Engineer: The target is a nucleotidyltransferase from Thermoplasmata, possibly just one domain of it: MFEDKIRMIVDRVTEHYDPKAIIVFGSVARGDSTEDSDLDIAIIMDSDLSEHERNVKVRVCIGSIGMAMDLLVFTPEEIEAERDDESSIISEIMRTGKVVYGFARVCGVVEGLC

The starting design is a 70-residue minibinder: SQAEPLEEAKELLLELIEEIENEDLKKIYREGVEIEVEKAENGEISNEDAIFFLKQLLNDLQRYLRRNNQ

Structure prediction before any mutation:
Amino acid sequence: MFEDKIRMIVDRVTEHYDPKAIIVFGSVARGDSTEDSDLDIAIIMDSDLSEHERNVKVRVCIGSIGMAMDLLVFTPEEIEAERDDESSIISEIMRTGKVVYGFARVCGVVEGLC
Amino acid sequence: SQAEPLEEAKELLLELIEEIENEDLKKIYREGVEIEVEKAENGEISNEDAIFFLKQLLNDLQRYLRRNNQ
């Protein structure tokens, strides 16, 4: 069920953008999701837009997927700036997320993947 | 009858979108509403799915306005 939604997201994003990575995090990545869970997605890409503008633009690009989606779009610079703050959502995503597209998707740990 | 709730959601969201001062951001939100409503009108997605998407846009917009109306 989530796999089809994830594939849809990856296809739609990569059709219009050149992301460095697409990451699933939250309950789906932990394996404790329910049928009512949101699909939590982080995307890493270059952008000159503000955080809110790129987030909404990518959400509009993806459109409806038939379930709730929480979407966060980061630049590589934002990732680097906050990865050492253990309380940040970026730090949590980098520790616990599952890469579903982009570099390092085969190794399971976003940071330090092969 | 199912189309009336979608049209109501569309019109309410478009009214809130007009409060956005950033013209580029306003355009992004307008396009998001128009595209998904059109998909529902031509049968590509259900009215229920379109309404759900508009609710997600509303949540994003309310977060933005809360940060920028203070």
């Amino acid at each position: 069920m989530f796999e089809d939604k994830i594939r849809m997201i990856v296809d739609r994003v990569t059709e219009h953008y050149d992301p460095k990575a697409i990451i699933v995090f939250g309950s789906v990545a932990r394996g404790d999701s329910t049928e009512d869970s949101d699909l939590d997605i982080a995307i890493i890409m270059d952008s000159d837009l503000s955080e809110h503008e790129r987030n909404v633009k990518v959400r509009v690009c993806i459109g409806s997927i038939g379930m709730a989606m929480d979407l966060l779009v980061f630049t590589p610079e934002e990732i680097e700036a906050e990865r050492d703050d253990e309380s940040s959502i970026i730090s949590e995503i980098m520790r616990t997320g599952k890469v579903v597209y982009g570099f390092a998707r085969v190794c399971g740990v976003v940071e330090g993947l092969c | 009858s199912q189309a009336e709730p979608l049209e109501e959601a569309k019109e309410l969201l478009l009214e809130l979108i007009e409060e956005i001062e950033n013209e580029d951001l306003k355009k992004i939100y307008r396009e998001g509403v128009e595209i998904e409503v059109e998909k529902a009108e031509n049968g590509e997605i259900s009215n229920e799915d379109a309404i759900f998407f508009l609710k997600q846009l509303l949540n994003d917009l309310q977060r933005y306005l809360r940060r920028n109306n203070q």

How does it sit?

Analyst: Every structure and binding effect here is computed; nothing is measured. The binder's second and third helices lie against a target helix and the loop after it. From helix 2, L25, I28 and Y29 cover target H52, E53, V56 and K57, while E36 reaches G63. From helix 3, F52 and F53 lie along the target between R59 and A68, Q56 hydrogen-bonds to the backbone of M69, D60 forms a salt bridge with R59, and Y64 rests against H52.

Engineer: The first step makes two replacements, N22E and I28F. Binder N22, in a loop, grazes target E53, and I28 rests on V56 and K57. Is the pair likely to hurt the interaction?

Analyst: Yes, the predicted loss is large. F28 extends to target V60, and E22 puts a negative charge beside E53, although binder D24 loses its own unfavorable closeness to that residue. Repulsion or the ring's bulk could be responsible.

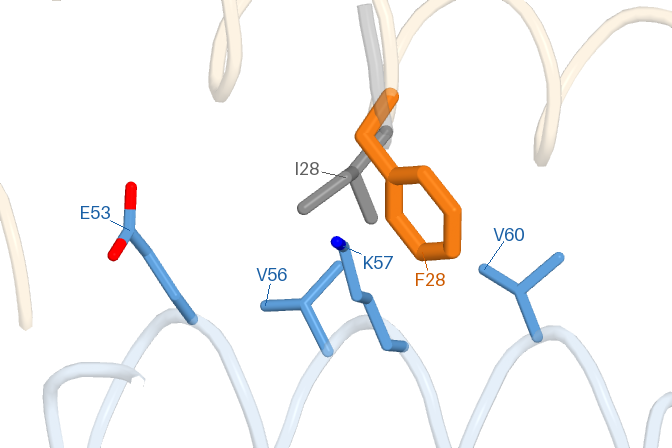
I28F beside target E53, V56, K57 and V60, with the old side chain gray, the new one orange and target residues blue. Here and below, any dashes link polar atoms that lie close in one sampled model; only those that persist from model to model count as bonds in the text.

Engineer: Binder Y29 hydrogen-bonds to target H52 and leans on V56. Could Y29R weaken the interaction?

Analyst: Yes, it is expected to weaken it greatly. R29 keeps both contacts, so they don't explain the drop. A flexible, charged chain may cover the nonpolar V56 less well than a ring.

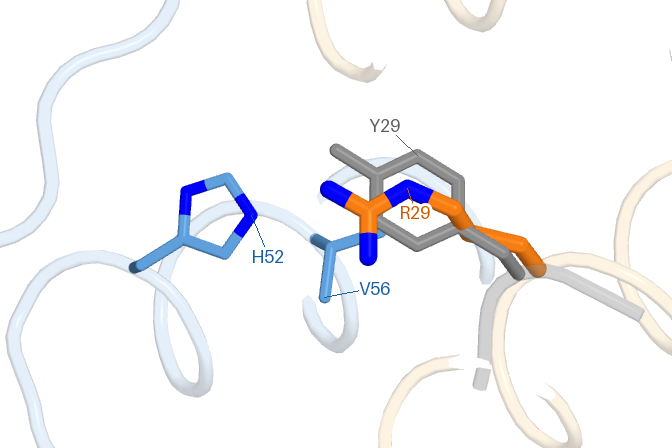
Y29R with target H52 and V56.

Engineer: In helix 3, F52 lies against target M67 and A68, and L57 brushes V56, R59 and V60. If we make F52N and L57R, do we lose affinity?

Analyst: Yes, predicted affinity falls sharply, and the variant has no reliable placement on the target. Losing a nonpolar ring and bringing a positive charge near target R59 are both plausible causes.

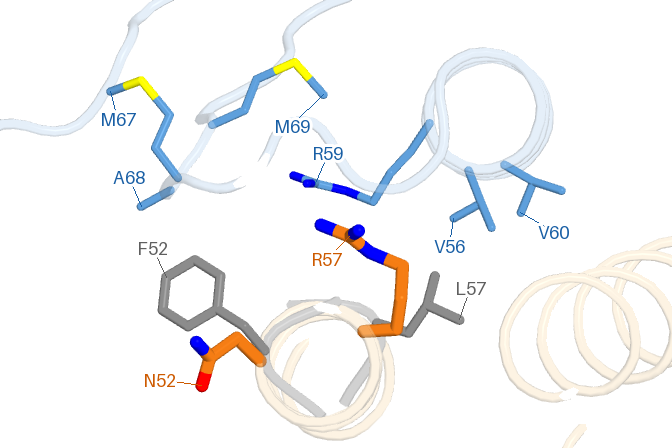
L57R and F52N laid onto the earlier design's pose, with target V56, R59, V60, M67, A68 and M69.

Engineer: Binder E36 sits against target G63. Should I prioritize E36D when choosing which binders to make?

Analyst: No, computed binding falls a long way. D36 hydrogen-bonds to the backbone of target S64 but no longer covers G63. The charge is unchanged, so the shorter reach is the likely problem.

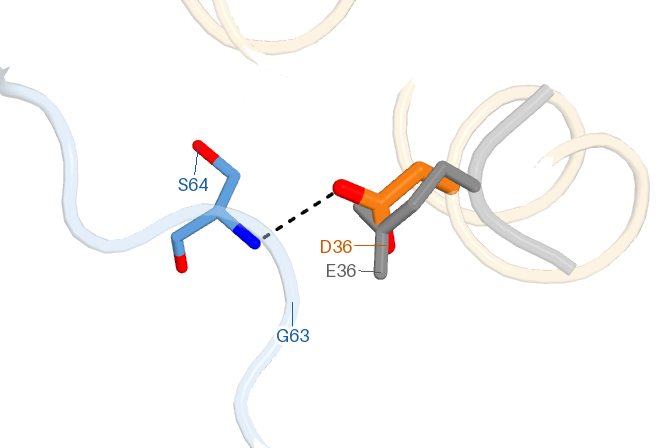
E36D with target G63 and S64.

Engineer: Take E36S with L57Y, again changing the residue against target G63 and the leucine skimming V56, R59 and V60. Should this variant bind worse than the reference, our best design so far?

Analyst: Yes, far worse by prediction, with no dependable binding arrangement. Serine may be too short and tyrosine too bulky, but this step can't separate them. The starting design remains the reference.

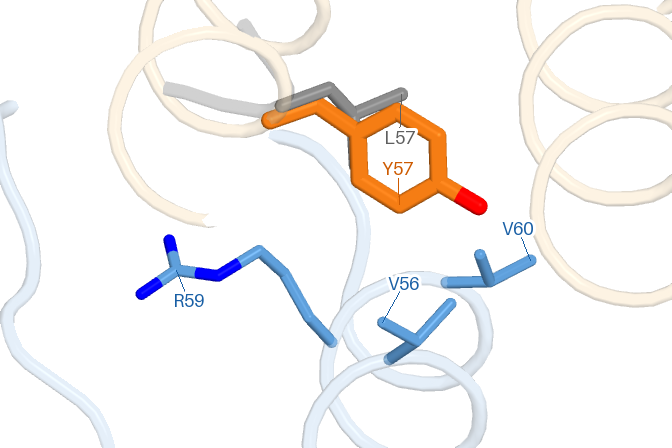
L57Y with target V56, R59 and V60.

Engineer: Q56, in binder helix 3, hydrogen-bonds to the backbone of target M69. Is Q56G likely to hurt?

Analyst: No, it should actually help, and it becomes the reference. G56 only grazes target R59, but binder E36 gains a hydrogen bond to S64, and D49 and F52 both settle against G66. Glycine usually costs helix stability, yet removing the side chain may let this helix sit more snugly against the target loop.

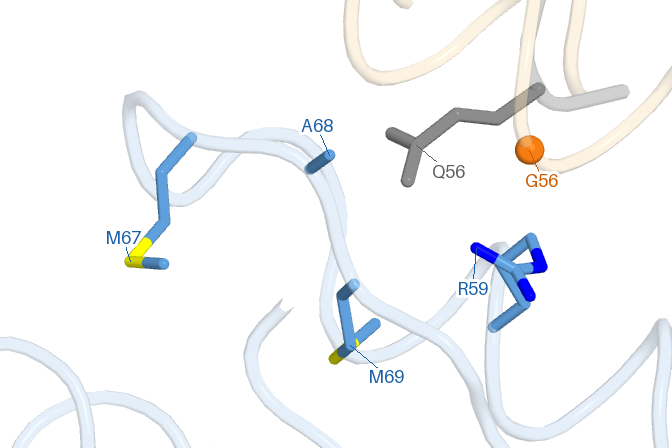
Q56G with target R59, M67, A68 and M69.

Engineer: With G56 in place, binder L25 touches target E53, and F53 spans R59, V60, G63 and S64. Could L25V with F53L weaken the interaction?

Analyst: Yes, severely in the prediction, which leaves the binder's position uncertain. Both side chains shrink. I suspect the loss of the broad F53 ring, though neither replacement appears alone.

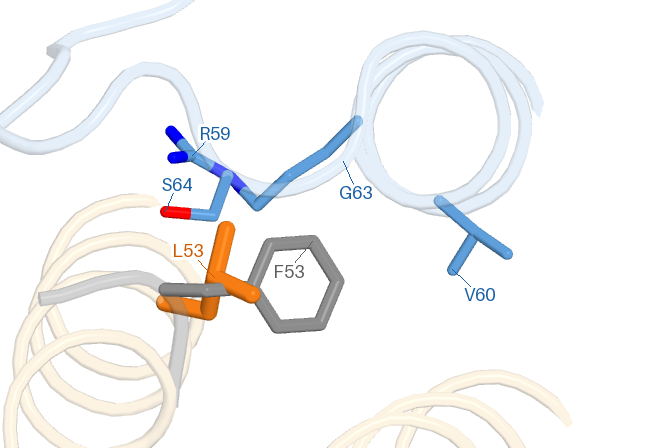
F53L with target R59, V60, G63 and S64.

Engineer: Binder R63, in helix 3, makes only glancing contact with target H52 and D70. If we make R63G, do we lose affinity?

Analyst: No, predicted affinity is about the same, and the reference stays. G63 of the binder has no lasting target contact. Binder D60 also loses a hydrogen bond to target N55, and R67 a salt bridge to E51, which suggests these polar links contribute little.

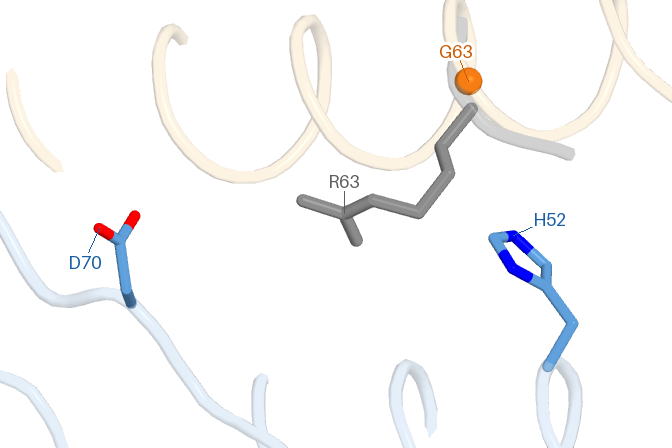
R63G with target H52 and D70.

Engineer: Binder I28 covers target V56 and K57, and Y29 also meets V56. Should I prioritize I28E with Y29W?

Analyst: No, modelled binding falls. Both new residues keep those contacts, and E28 adds a salt bridge to K57. That may not repay placing a charge against V56, or the larger tryptophan may fit poorly.

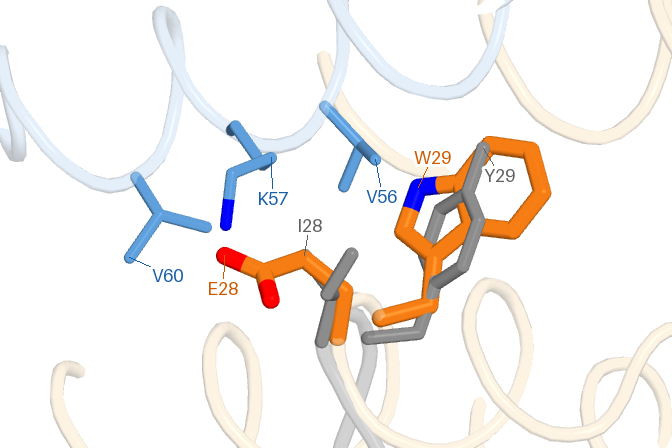
I28E and Y29W with target V56, K57 and V60.

Engineer: Near the end of helix 3, R67 pairs with target E51. Should the R67K variant bind worse than the reference?

Analyst: No, it is predicted to bind about as well, and isn't carried forward. K67 keeps the charge but only brushes E51. A salt bridge at the rim probably earns little, since water competes for both partners.

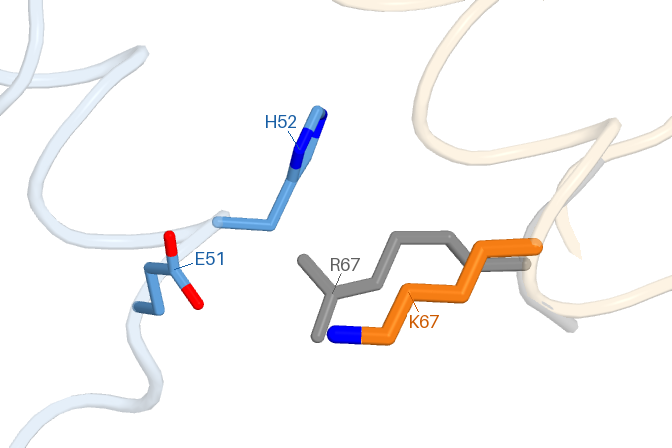
R67K with target E51 and H52.

Engineer: Q2, in the binder's N-terminal loop, has no persistent target contact. Is Q2Y likely to hurt?

Analyst: No, the predicted interaction stays much the same, as does the reference. Y2 also stays clear of the target. Binder I45 picks up a contact with S64, without apparent benefit.

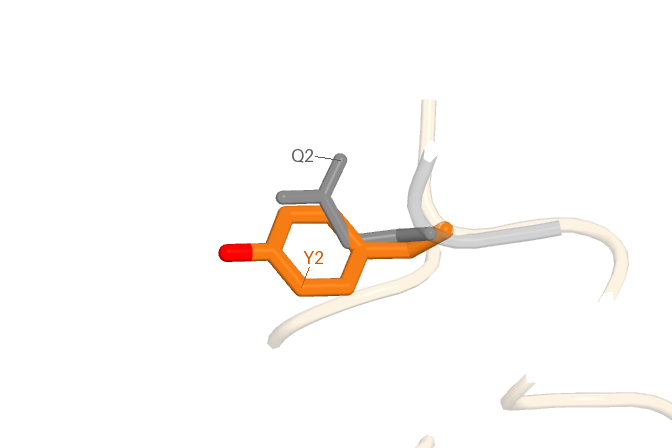
Q2Y, with no target residue close enough to be drawn.

Engineer: D49, in binder helix 3, rests against target G66. Could D49G weaken the interaction?

Analyst: Unlikely; computed binding is similar, so we keep the reference. The G49 backbone hydrogen-bonds to target S64, while binder E36 loses its bond to that serine's side chain. The exchange may roughly cancel.

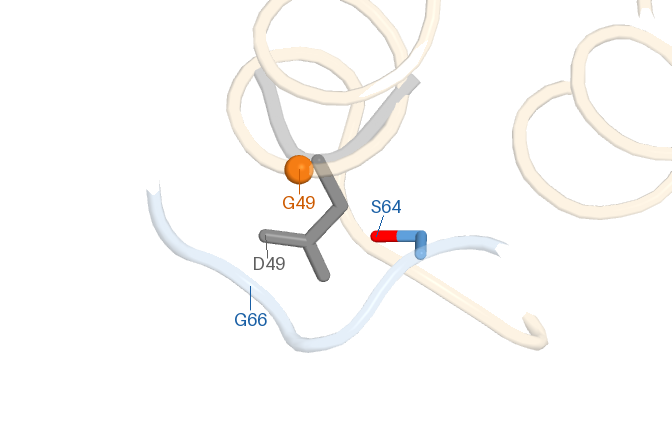
D49G with target S64 and G66.

Engineer: In helix 2, Y29 leans on target V56 and G32 lies just within reach of V60. If we make Y29R and G32A, do we lose affinity?

Analyst: Yes, a great deal in the prediction. R29 still meets V56, and A32 grazes V56 and V60. But binder E36, D49 and F53 lose contact with target G63, G66 and S64 respectively, and D60 comes near the like-charged D70. Y29R alone is costly in the starting design, so the alanine needn't be to blame.

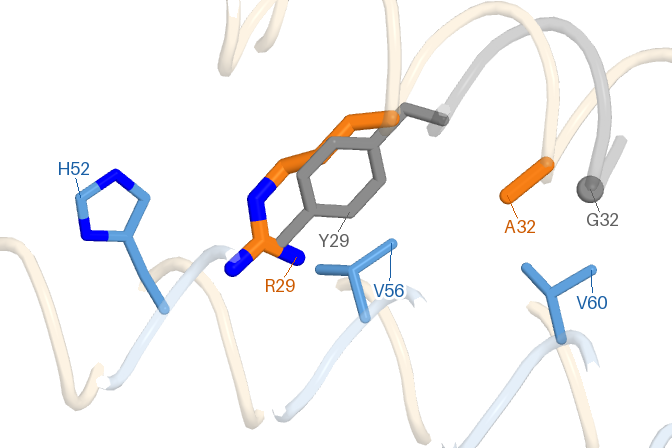
Y29R and G32A with target H52, V56 and V60.

Engineer: Binder F52 covers target G66, M67 and A68. Should I prioritize F52L?

Analyst: There's no particular reason to; predicted binding is about level, and the reference stands. L52 holds only M67, and target S64 trades its side-chain hydrogen bond with E36 for a bond to the D49 backbone. A nonpolar contact with M67 seems sufficient here.

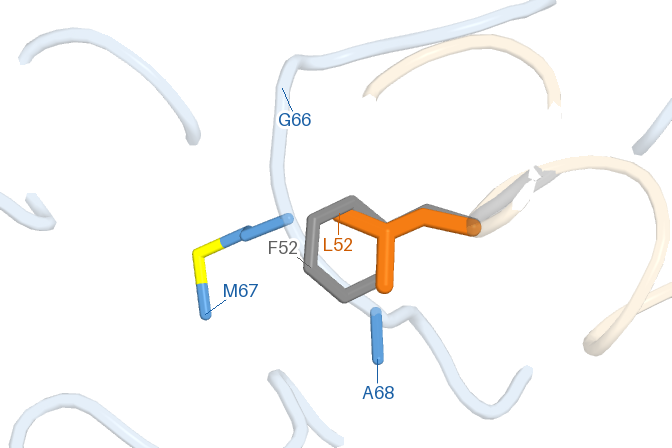
F52L with target G66, M67 and A68.

Engineer: Binder E36 touches target G63 and hydrogen-bonds to both the backbone and side chain of S64. Should E36Q bind worse than the reference?

Analyst: No, it is expected to bind about the same, and isn't adopted. Q36 keeps G63 and the bond to the S64 backbone, and the binder's D49 backbone gains a bond to S64. Set beside the aspartate and serine variants, this suggests length matters more than charge.

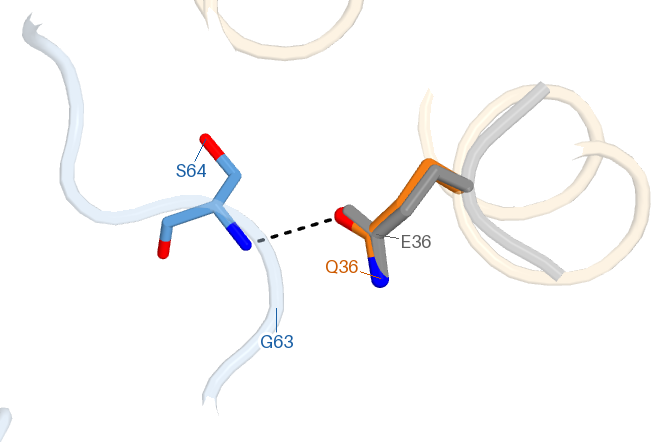
E36Q with target G63 and S64.

Engineer: Binder L57 now lies against target R59. Is L57W likely to hurt?

Analyst: Yes, the predicted damage is large, and no convincing pose emerges. Tryptophan probably overfills the space. That also fits the arginine and tyrosine variants here, although each carries another replacement.

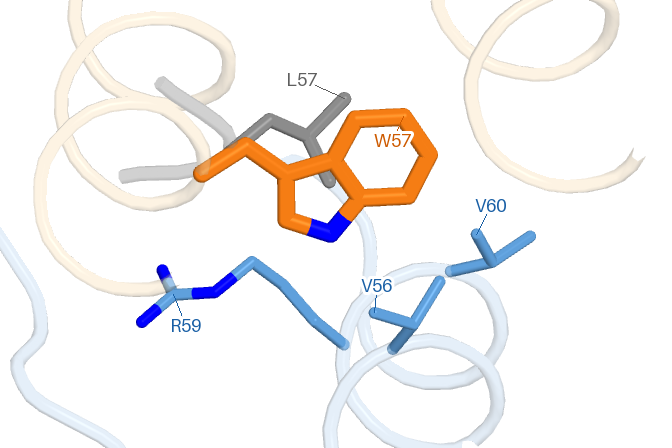
L57W with target V56, R59 and V60.

Engineer: Binder L25 contacts target E53, and R67 has its salt bridge to E51. Could L25M with R67A weaken the interaction?

Analyst: Unlikely; the pair is predicted to strengthen it and becomes the reference. M25 lies against both H52 and E53, while A67 gives up the bridge and only skims H52. Methionine's flexible reach may improve the fit, and the bridge already looks dispensable, but neither replacement can take the credit alone.

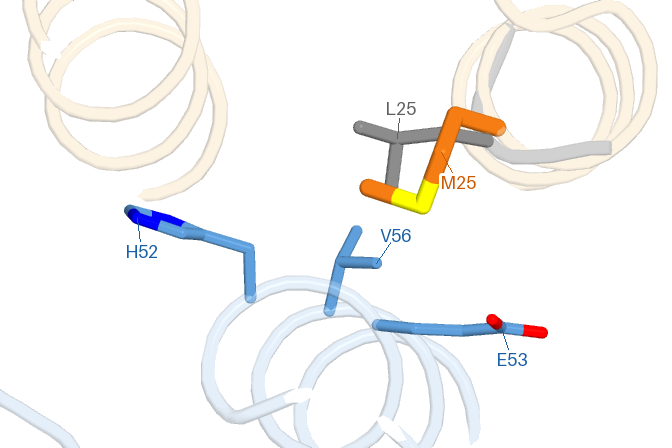
L25M with target H52, E53 and V56.

Engineer: Binder Y29 still rests on target V56, with G32 just brushing V60. If we make Y29H and G32Y, do we lose affinity?

Analyst: Yes, computed affinity drops steeply. H29 hydrogen-bonds to H52 but leaves V56, while Y32 presses against V56 and V60. Binder L57 gains V56 and the D49 backbone bonds to S64, yet I28 loses V56 and K57, and E36 loses G63. The new tyrosine may wedge helix 2 away, or histidine may be a poor substitute at 29.

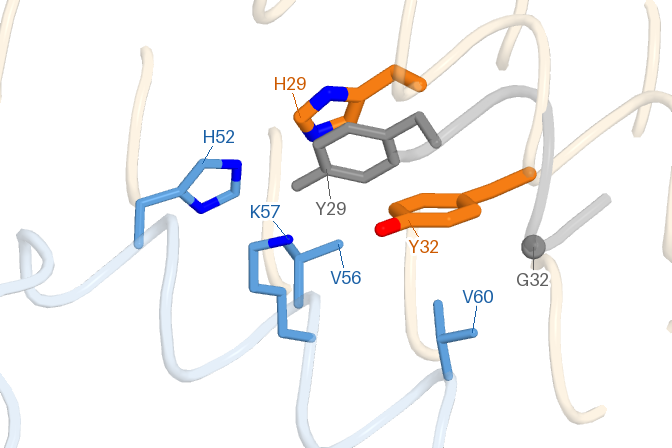
G32Y and Y29H with target H52, V56, K57 and V60.

Engineer: Which design is best overall?

Analyst: The one carrying L25M, Q56G and R67A. It is predicted to bind far better than the start, with a confidently modelled interface.

Its sequence is: SQAEPLEEAKELLLELIEEIENEDMKKIYREGVEIEVEKAENGEISNEDAIFFLKGLLNDLQRYLRANNQ

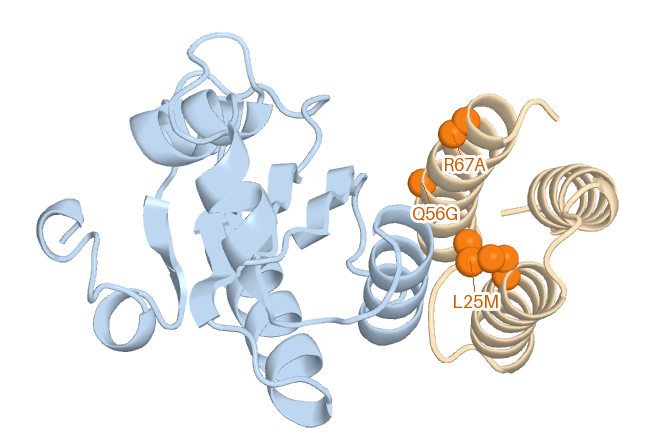
The whole final complex, with the target pale blue, the binder pale orange and side chains that differ from the start as orange spheres.

Engineer: So what does this target want from a binder?

Analyst: The predictions favor close, largely nonpolar coverage of its helix from H52 to V60 and the following loop. On binder helix 2, that means M25 against H52 and E53, with I28 and Y29 over V56. Position 36 favors the length of glutamate or glutamine, reaching G63 and bonding to the S64 backbone.

On helix 3, they favor phenylalanine or leucine at 52 against target M67, and glycine over glutamine at 56. The best design also keeps F53 across R59, V60, G63 and S64, a modestly sized L57, D60 paired with R59, and Y64 against H52, though neither D60 nor Y64 is varied. Binder positions 2, 49, 63 and 67 appear tolerant.

They argue against arginine at 29, a shorter side chain at 36 and a bulky one at 57. Replacements at 28 and 32 also warrant caution, though the evidence comes only from pairs. An added hydrogen bond or salt bridge is no guarantee of better predicted binding; the fit of the two helices appears to count for more.